# Mutating a minibinder against a Rieske (2Fe-2S) protein

The target is a Rieske (2Fe-2S) protein from Actinomycetota, or possibly one domain of it.

Target sequence: MGRLMPVESESTGGEGTGLTSVDLGPADLADGELREATAAGLSLVVARTGDNYVAFETWCTHDECPLSDGWLEGEAIRCACHGALFSLVDGSALEGPAIDPIAVVTASVTTDRRVVADLSTLRS

Starting binder sequence: DEYYLRLQVERYLRGEISKEELREVLARILYENFGIRESPEFYDKVIEKLRNRRFRERWIRFVA

In silico complex, binder last:
């Protein structure tokens, strides 16, 4: 029992709740702007659509082209390499050549003006 | 051919060929290499981005 440094502080309950919650950088993007981010060993893109932030995997599912080099078209991301289009609402492939969806998660902005996301729902 | 594509992009940036000529080059390469046909607006967007060196170096590698 004892090491106790309390297992609570060691279990760092926060660790269970914070292991997949990551800081993706400052909430300073303009509407329609993209930024590369790395969190928890993953390569991600952070984007602003209107007043919302979203994060998604960097790599186009058709080819390993970086979506960070693309551009937003409404609530979708256009890959610059071959023109694939993915929904930022649910990640689905909207226009080929890609068929498989990308992983997308809604982020939030903290009082410290940081973009934070729960990566437990982000799958590539 | 990556060398050929890079040369045509550089010629465009130097003013030696037009945007329309470069668009035709890009469209031909994507069609020949991948069977892809995109709108003129797609290529115009790519051409705008090719002015940035980092984008240019990565994009040419991926499509050539």
């Amino acid at each position: 029992m004892g090491r106790l440094m309390p297992v609570e502080s060691e279990s760092t309950g926060g660790e269970g709740t914070g292991l997949t919650s990551v800081d993706l950088g400052p909430a300073d993007l303009a509407d329609g702007e993209l930024r590369e981010a790395t969190a928890a060993g993953l390569s991600l893109v952070v984007a602003r659509t209107g007043d919302n932030y979203v994060a998604f995997e960097t790599w186009c599912t058709h080819d390993e082209c970086p979506l960070s080099d693309g551009w937003l078209e409404g609530e979708a991301i256009r890959c610059a390499c071959h023109g694939a289009l993915f929904s930022l609402v649910d990640g689905s492939a909207l226009e080929g050549p890609a068929i498989d969806p990308i992983a997308v998660v809604t982020a939030s902005v903290t009082t410290d003006r940081r973009v934070v996301a729960d990566l437990s729902t982000l799958r590539s | 051919d990556e060398y050929y594509l890079r040369l045509q992009v550089e010629r465009y940036l130097r003013g030696e060929i037009s945007k329309e000529e470069l668009r035709e080059v890009l469209a031909r390469i994507l069609y020949e290499n991948f069977g892809i046909r995109e709108s003129p607006e797609f290529y115009d967007k790519v051409i705008e981005k090719l002015r940035n060196r980092r984008f240019r170096e990565r994009w040419i590698r991926f499509v050539a």

All structures and outcomes here are computed predictions, not laboratory measurements.

## Round 1: Lys49Leu/Arg54Val/Phe55Leu

Binder Lys49, in helix 3, lies against target Trp71 and hydrogen-bonds to the backbone of target Asp69. In binder helix 4, Phe55 touches target Asp69 and Ala80, while Arg54 has no steady partner.

The prediction for this trio is a large loss in affinity, so the starting design remains the baseline. No reliable binding pose emerges. Losing the lysine's hydrogen bond or the aromatic ring could be responsible.

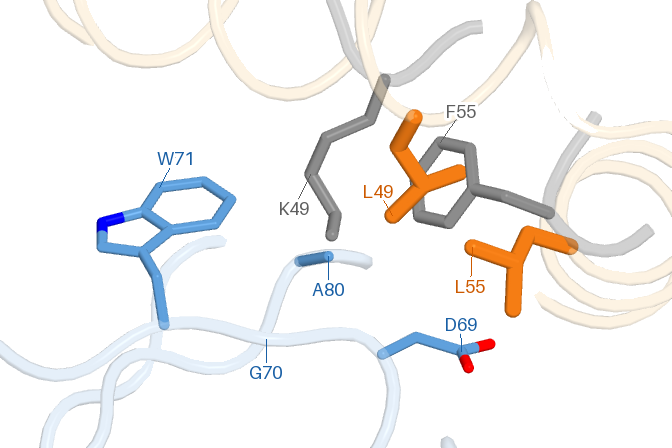
Lys49Leu/Phe55Leu near target Asp69, Trp71 and Ala80, with old side chains gray, new ones orange and target residues blue. Here and below, any dashes link polar atoms that lie close in one sampled model; the text counts only contacts that most of the models share.

## Round 2: Lys49Arg

Binder Lys49, the partner of target Asp69 and Trp71, now changes alone and keeps its positive charge.

Owing to Lys49Arg, the complex is predicted to weaken, and the baseline stands. The binder cannot be placed with confidence. Charge alone appears insufficient here, and the broad guanidinium group may fit less well than lysine's compact amine.

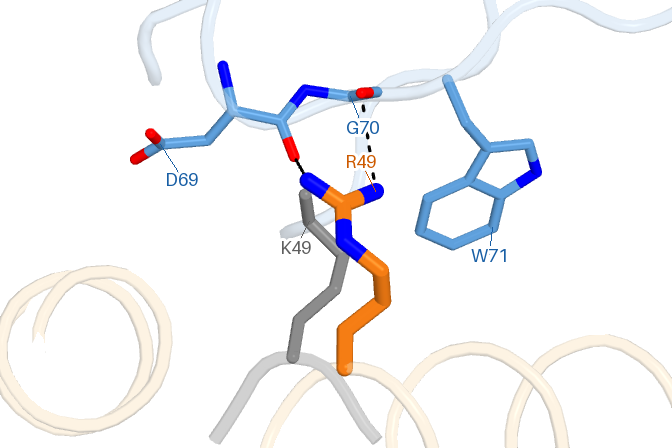
Lys49Arg beside target Asp69, Gly70 and Trp71.

## Round 3: Ile36Tyr/Phe42Gln/Lys45Phe

Ile36, in a binder loop, touches target His82. In binder helix 3, Phe42 covers target Trp71, Ala80 and Gly83, and Lys45 also meets Trp71.

These mutations are expected to make a far looser binder than the baseline and are dropped. The pose is uncertain. Polar glutamine may be a poor substitute for Phe42's ring, although the other mutations could also contribute.

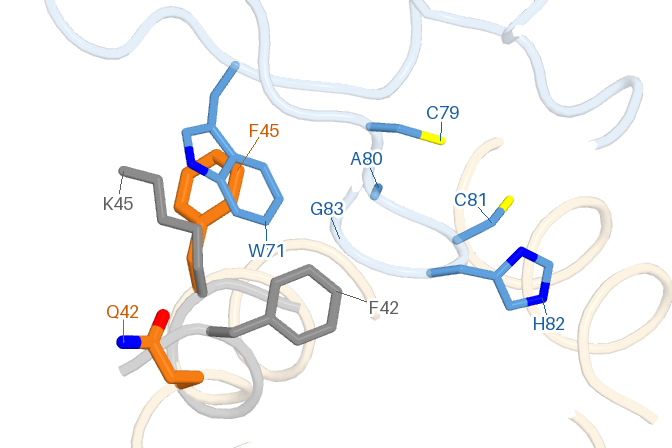
Phe42Gln/Lys45Phe laid onto the baseline pose, near target Trp71, Ala80 and Gly83.

## Round 4: Leu30Pro/Phe42Met

Binder Leu30, in helix 2, only grazes target Cys81, whereas Phe42 rests on target Trp71, Ala80 and Gly83.

The computed result is a steep fall in affinity, and neither mutation is kept. No dependable pose is found. Proline may disrupt the helix, and methionine lacks phenylalanine's flat face, but the effects cannot be separated.

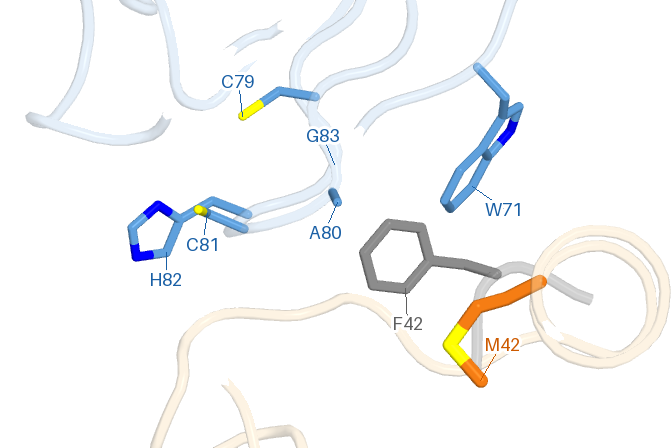
Phe42Met near target Trp71, Ala80 and Gly83.

## Round 5: Glu38Asp/Lys45Glu

Binder loop residue Glu38 brushes target His82 and Gly83. It is shortened, while binder Lys45, against target Trp71, reverses its charge.

With this pair, the modelled complex weakens, leaving the baseline unchanged. The new contacts are unresolved, so either the shorter loop side chain or the charge reversal could be at fault.

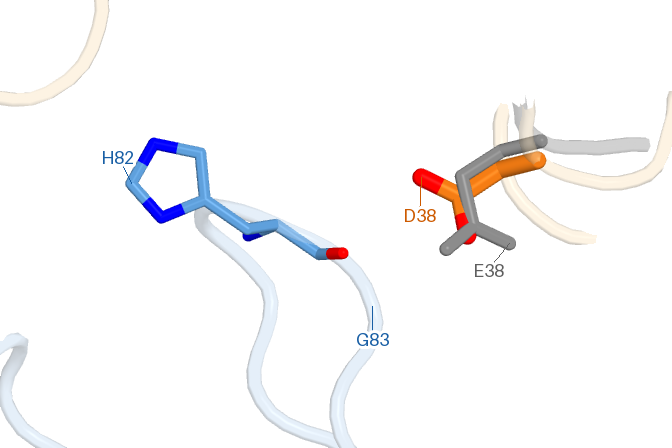
Glu38Asp beside target His82 and Gly83.

## Round 6: Phe42Leu/Arg58Lys/Phe62Glu

Binder Phe42, on the target's Trp71 patch, changes along with two helix 4 residues. Arg58 forms a salt bridge with target Asp69, and Phe62 lies over target Cys65, Pro66 and Cys81.

The combination is predicted to bind much more loosely than the baseline and is discarded. Its pose is unreliable. Removing two rings while altering a salt bridge offers several possible causes.

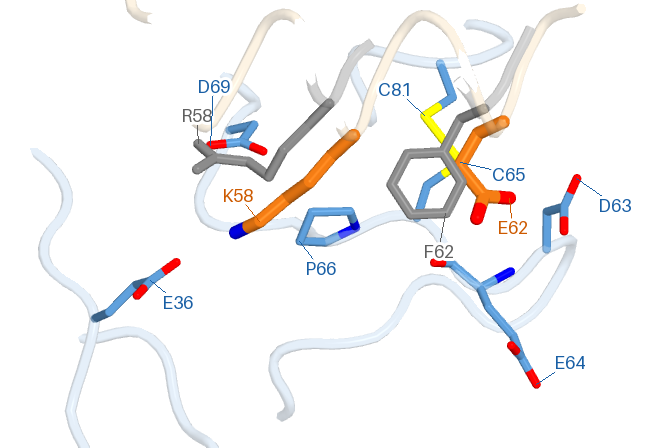
Arg58Lys/Phe62Glu near target Cys65, Pro66, Asp69 and Cys81.

## Round 7: Arg58Asp

Binder Arg58, which pairs with target Asp69, becomes an acid itself.

The forecast for Arg58Asp is a loss in affinity, so arginine stays. Although no trustworthy pose is available, a natural inference is that attraction to Asp69 gives way to repulsion between carboxylates.

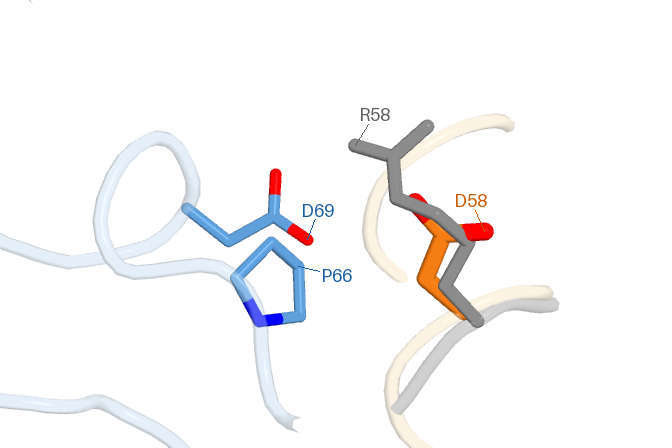
Arg58Asp beside target Pro66 and Asp69.

## Round 8: Trp59Glu

Binder Trp59, in helix 4, presses against target Ala80 and Cys81 and hydrogen-bonds to the Ala80 backbone.

Owing to Trp59Glu, the predicted complex weakens greatly, and the baseline holds. The binder's placement becomes uncertain. Glutamate probably suits this small nonpolar patch poorly, because burying a charge means stripping away its water.

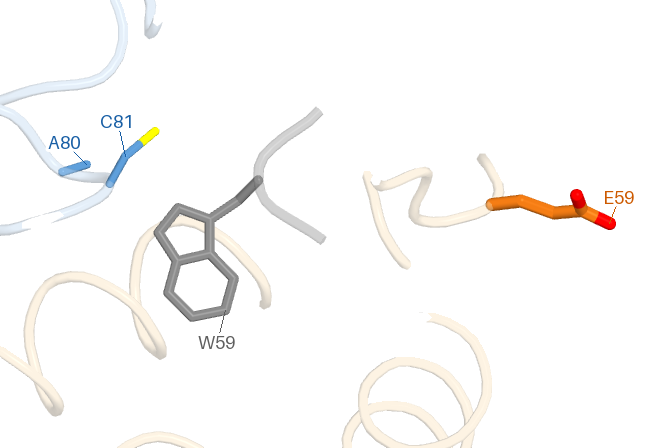
Trp59Glu laid onto the baseline pose, beside target Ala80 and Cys81.

## Round 9: Phe62Asn

Binder Phe62, over target Cys65, Pro66 and Cys81, trades its ring for a small neutral amide.

Phe62Asn is expected to make a tighter binder and enters the baseline. Asparagine still touches Cys65 and Cys81 but leaves Pro66, and binder Arg58 gains a salt bridge with target Glu36. A smaller side chain may let helix 4 settle more favorably.

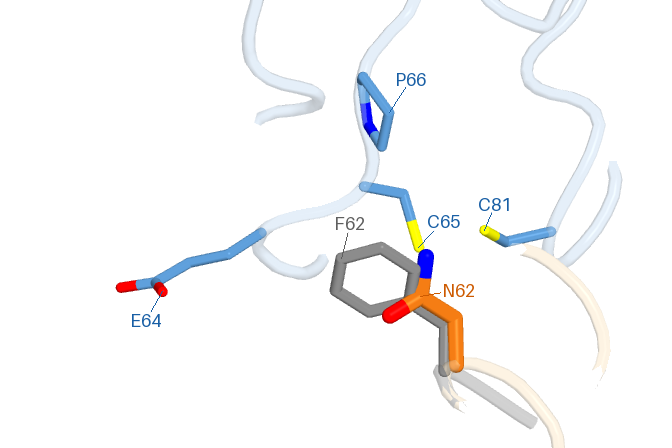
Phe62Asn near target Cys65, Pro66 and Cys81.

## Round 10: Arg14Asn

Binder Arg14, in helix 1, makes no lasting contact with the target.

The prediction for Arg14Asn is no real difference in affinity, and the baseline keeps arginine. Asparagine finds no steady partner either, which probably explains the indifference.

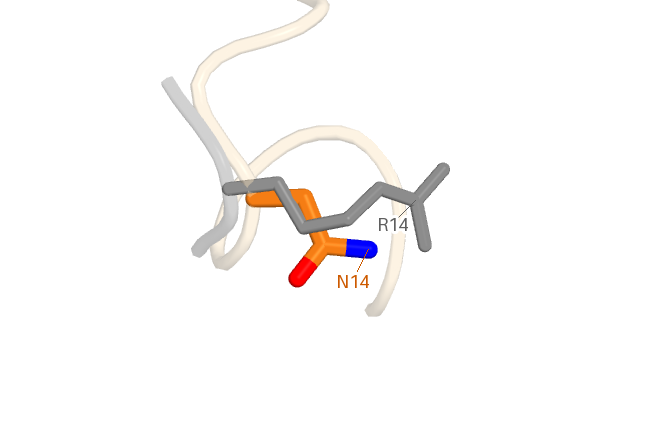
Arg14Asn, with no target residue near enough to draw.

## Round 11: Phe34Trp/Phe55Tyr

Two binder rings grow: Phe34, which meets target His82 from helix 2, and Phe55, which meets target Asp69 and Ala80.

With both enlarged, the modelled complex weakens sharply, and the pair is set aside. There is no convincing pose. The indole may crowd His82, or the tyrosine hydroxyl may fit badly, but neither is tested alone.

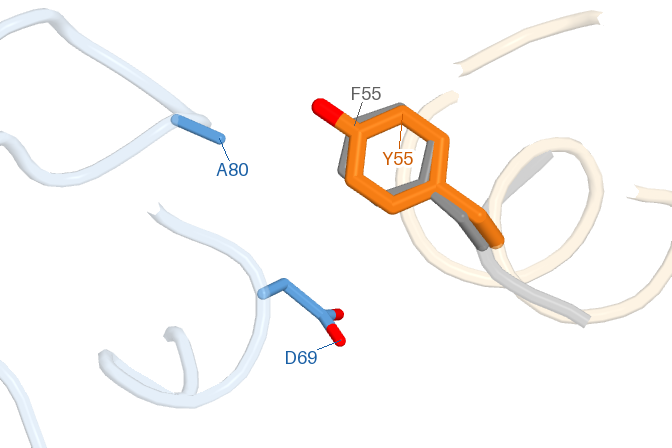
Phe55Tyr beside target Asp69 and Ala80.

## Round 12: Phe34His/Glu38Leu

In the current baseline, binder Phe34 leans on target His82, and binder Glu38 rests on target Gly83.

The pair is predicted to make a tighter binder, and both mutations carry forward. His34 and Leu38 keep the same partners, while binder Arg58 loses its bridge to target Glu36. Leucine may cover Gly83 more comfortably than a carboxylate, or the compact imidazole may suit His82; the credit cannot be divided.

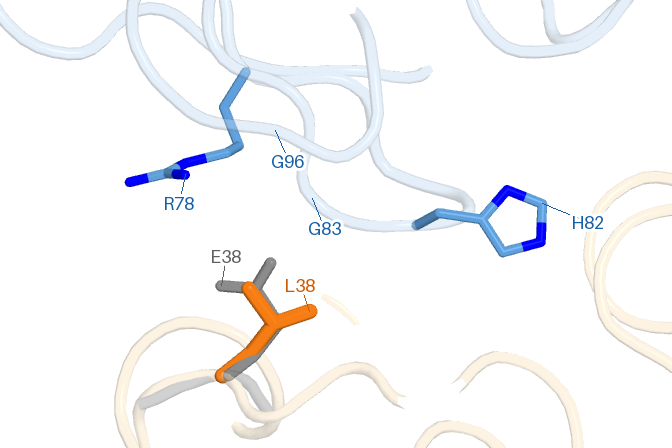
Glu38Leu near target Arg78, His82 and Gly83.

## Round 13: Leu30Met

Binder Leu30 reaches just to the edge of target Cys81 and His82.

The computed effect of Leu30Met is a gain in affinity, giving a new baseline. Methionine now packs against His82, probably because its longer, flexible chain spans a gap that branched leucine leaves open.

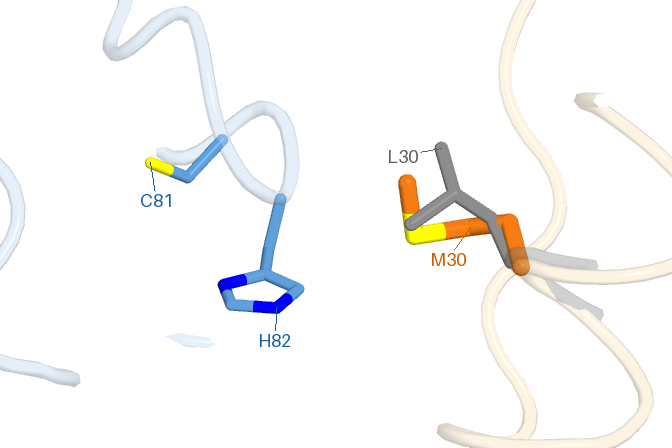
Leu30Met beside target Cys81 and His82.

## Round 14: Met30Leu/Ile36Met

Binder Met30 touches target His82, and binder Ile36 touches both His82 and target Pro97.

Owing to these mutations, the complex is predicted to weaken markedly, so the baseline stands. Leu30 again only skims Cys81 and His82, and Met36 retains just Pro97. Uncovering His82 from two positions is a plausible cause. The reversal of round 13 presumably explains part of the loss, leaving the share of Ile36Met unclear.

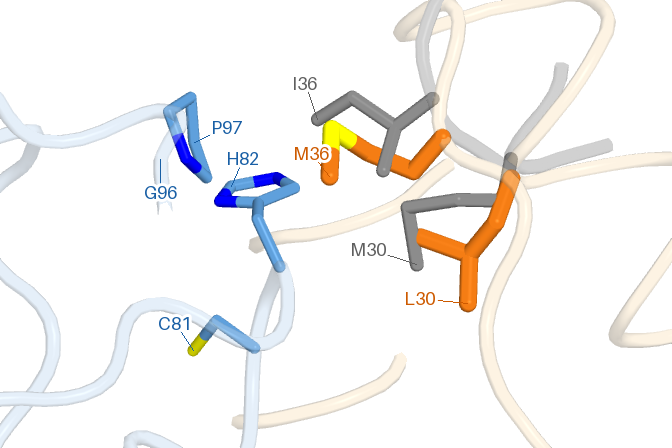
Met30Leu/Ile36Met near target Cys81, His82 and Pro97.

## Round 15: Lys45Asp

Binder Lys45, lying along target Trp71, becomes short and acidic.

Lys45Asp is expected to make a looser binder than the baseline and is not kept. Aspartate still touches Trp71 and even hydrogen-bonds to it, but sits close to target Glu73. Repulsion probably outweighs the new bond, which would also fit the result with glutamate in round 5.

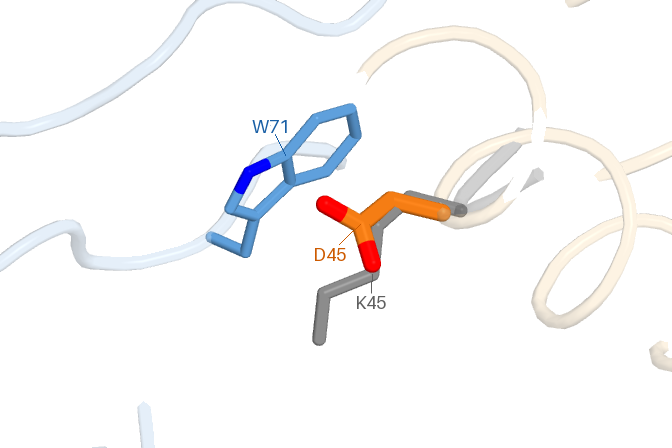
Lys45Asp beside target Trp71.

## Round 16: Asp1Gly/Glu48Ala/Trp59Ile

Neither the binder's terminal Asp1 nor its helix 3 residue Glu48 has a steady target partner. Binder Trp59 contacts target Ala80 and hydrogen-bonds to its backbone.

The forecast is a gain in affinity, and all three mutations join the baseline. Ile59 stays on Ala80 without the hydrogen bond. Binder Arg58 gains packing on target Pro66 and Cys81, binder Asn62 gains a backbone hydrogen bond to target His82, and binder Val63 leaves Cys81. A smaller hydrophobic residue may let helix 4 reseat, though removing two negative charges could also help against this acidic target.

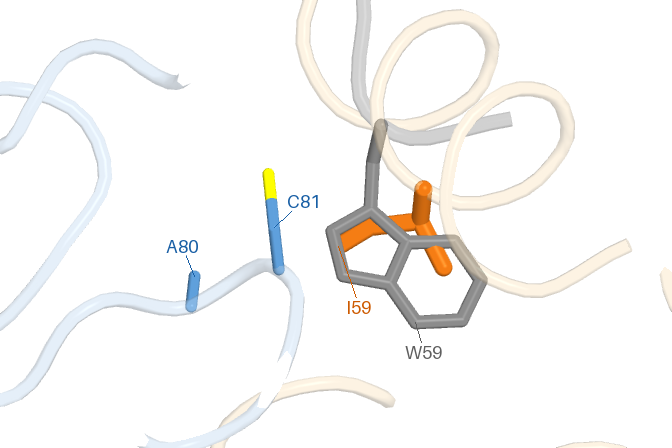
Trp59Ile beside target Ala80 and Cys81.

## Round 17: Phe55His

Binder Phe55, against target Asp69 and Ala80, takes a smaller, more polar ring.

Owing to Phe55His, the modelled complex weakens greatly, and phenylalanine stays. Histidine touches and hydrogen-bonds to Asp69 but abandons Ala80. Binder Lys49 shifts its hydrogen bond to the backbone of target Gly70, and binder Arg58 and Asn62 lose their packing on target Cys81 and His82, respectively. New polar links, from binder His34 to target His82 and binder Arg58 to target Glu36, apparently cannot replace the lost packing.

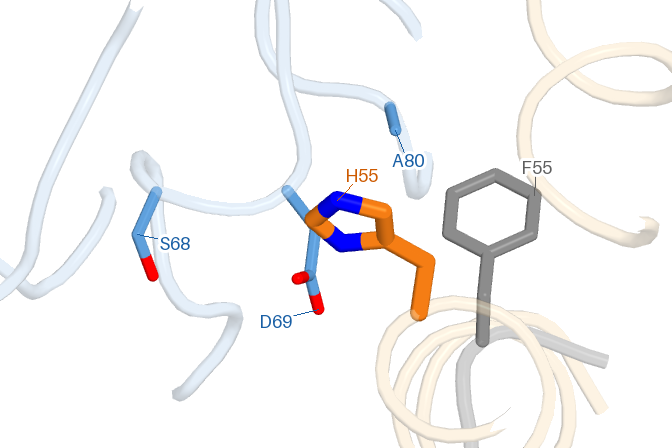
Phe55His near target Ser68, Asp69 and Ala80.

## Round 18: Leu38Met/Lys45Phe/Arg58Lys

Binder Leu38 covers target Gly83, and binder Lys45 lies on target Trp71. Binder Arg58 spans target Pro66 and Cys81 while pairing with Asp69.

The trio is predicted to make a far looser binder, and the baseline is retained. Met38 and Phe45 keep their partners, but Lys58 holds only Pro66. Losing the salt bridge and the Cys81 contact is the likeliest cause, although Arg58Lys is never tested alone.

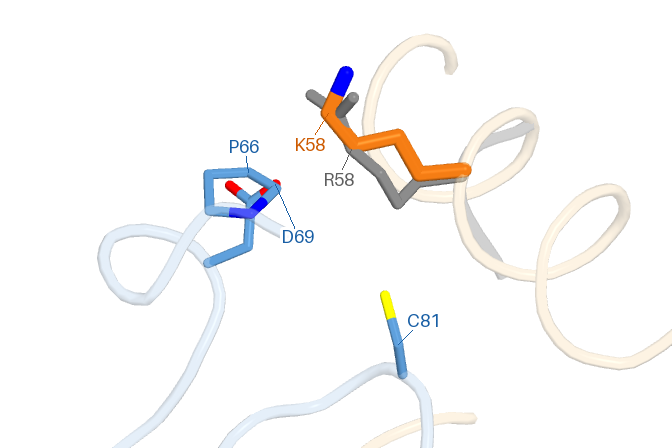
Arg58Lys near target Pro66, Asp69 and Cys81.

## The final design and what the target favors

The best design is the round 16 baseline, carrying Asp1Gly/Leu30Met/Phe34His/Glu38Leu/Glu48Ala/Trp59Ile/Phe62Asn. It is predicted to bind far better than the start, with a confidently modelled interface.

Final binder sequence: GEYYLRLQVERYLRGEISKEELREVLARIMYENHGIRLSPEFYDKVIAKLRNRRFRERIIRNVA

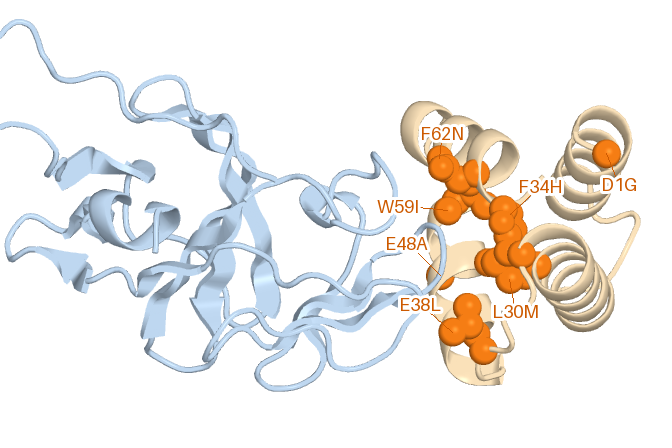
The final complex, with the target pale blue, the binder pale orange and side chains that differ from the start as orange spheres.

The predictions favor a binder that closely covers the target's Ala80 to Gly83 segment. Binder Met30, His34 and Ile36 surround His82, Leu38 covers Gly83, and Phe42, Phe55 and Ile59 meet Ala80. At binder position 62, a small neutral amide is preferred over phenylalanine beside target Cys65 and Cys81. Single mutations support Met30, Phe55 and Asn62, whereas the other choices rest on combined changes.

Around target Asp69 and Trp71, the predictions favor long, positive binder side chains: Lys45 and Lys49 along the indole, with Lys49 bonding to the Asp69 backbone, and Arg58 pairing with the Asp69 carboxylate.

They disfavor acids at binder positions 45, 58 and 59, histidine at 55 and arginine at 49. Less certainly, they argue against lysine at 58, proline at 30 and replacing Ile36 or Phe42. An added hydrogen bond appears to be a poor trade when it costs nonpolar packing or brings like charges together.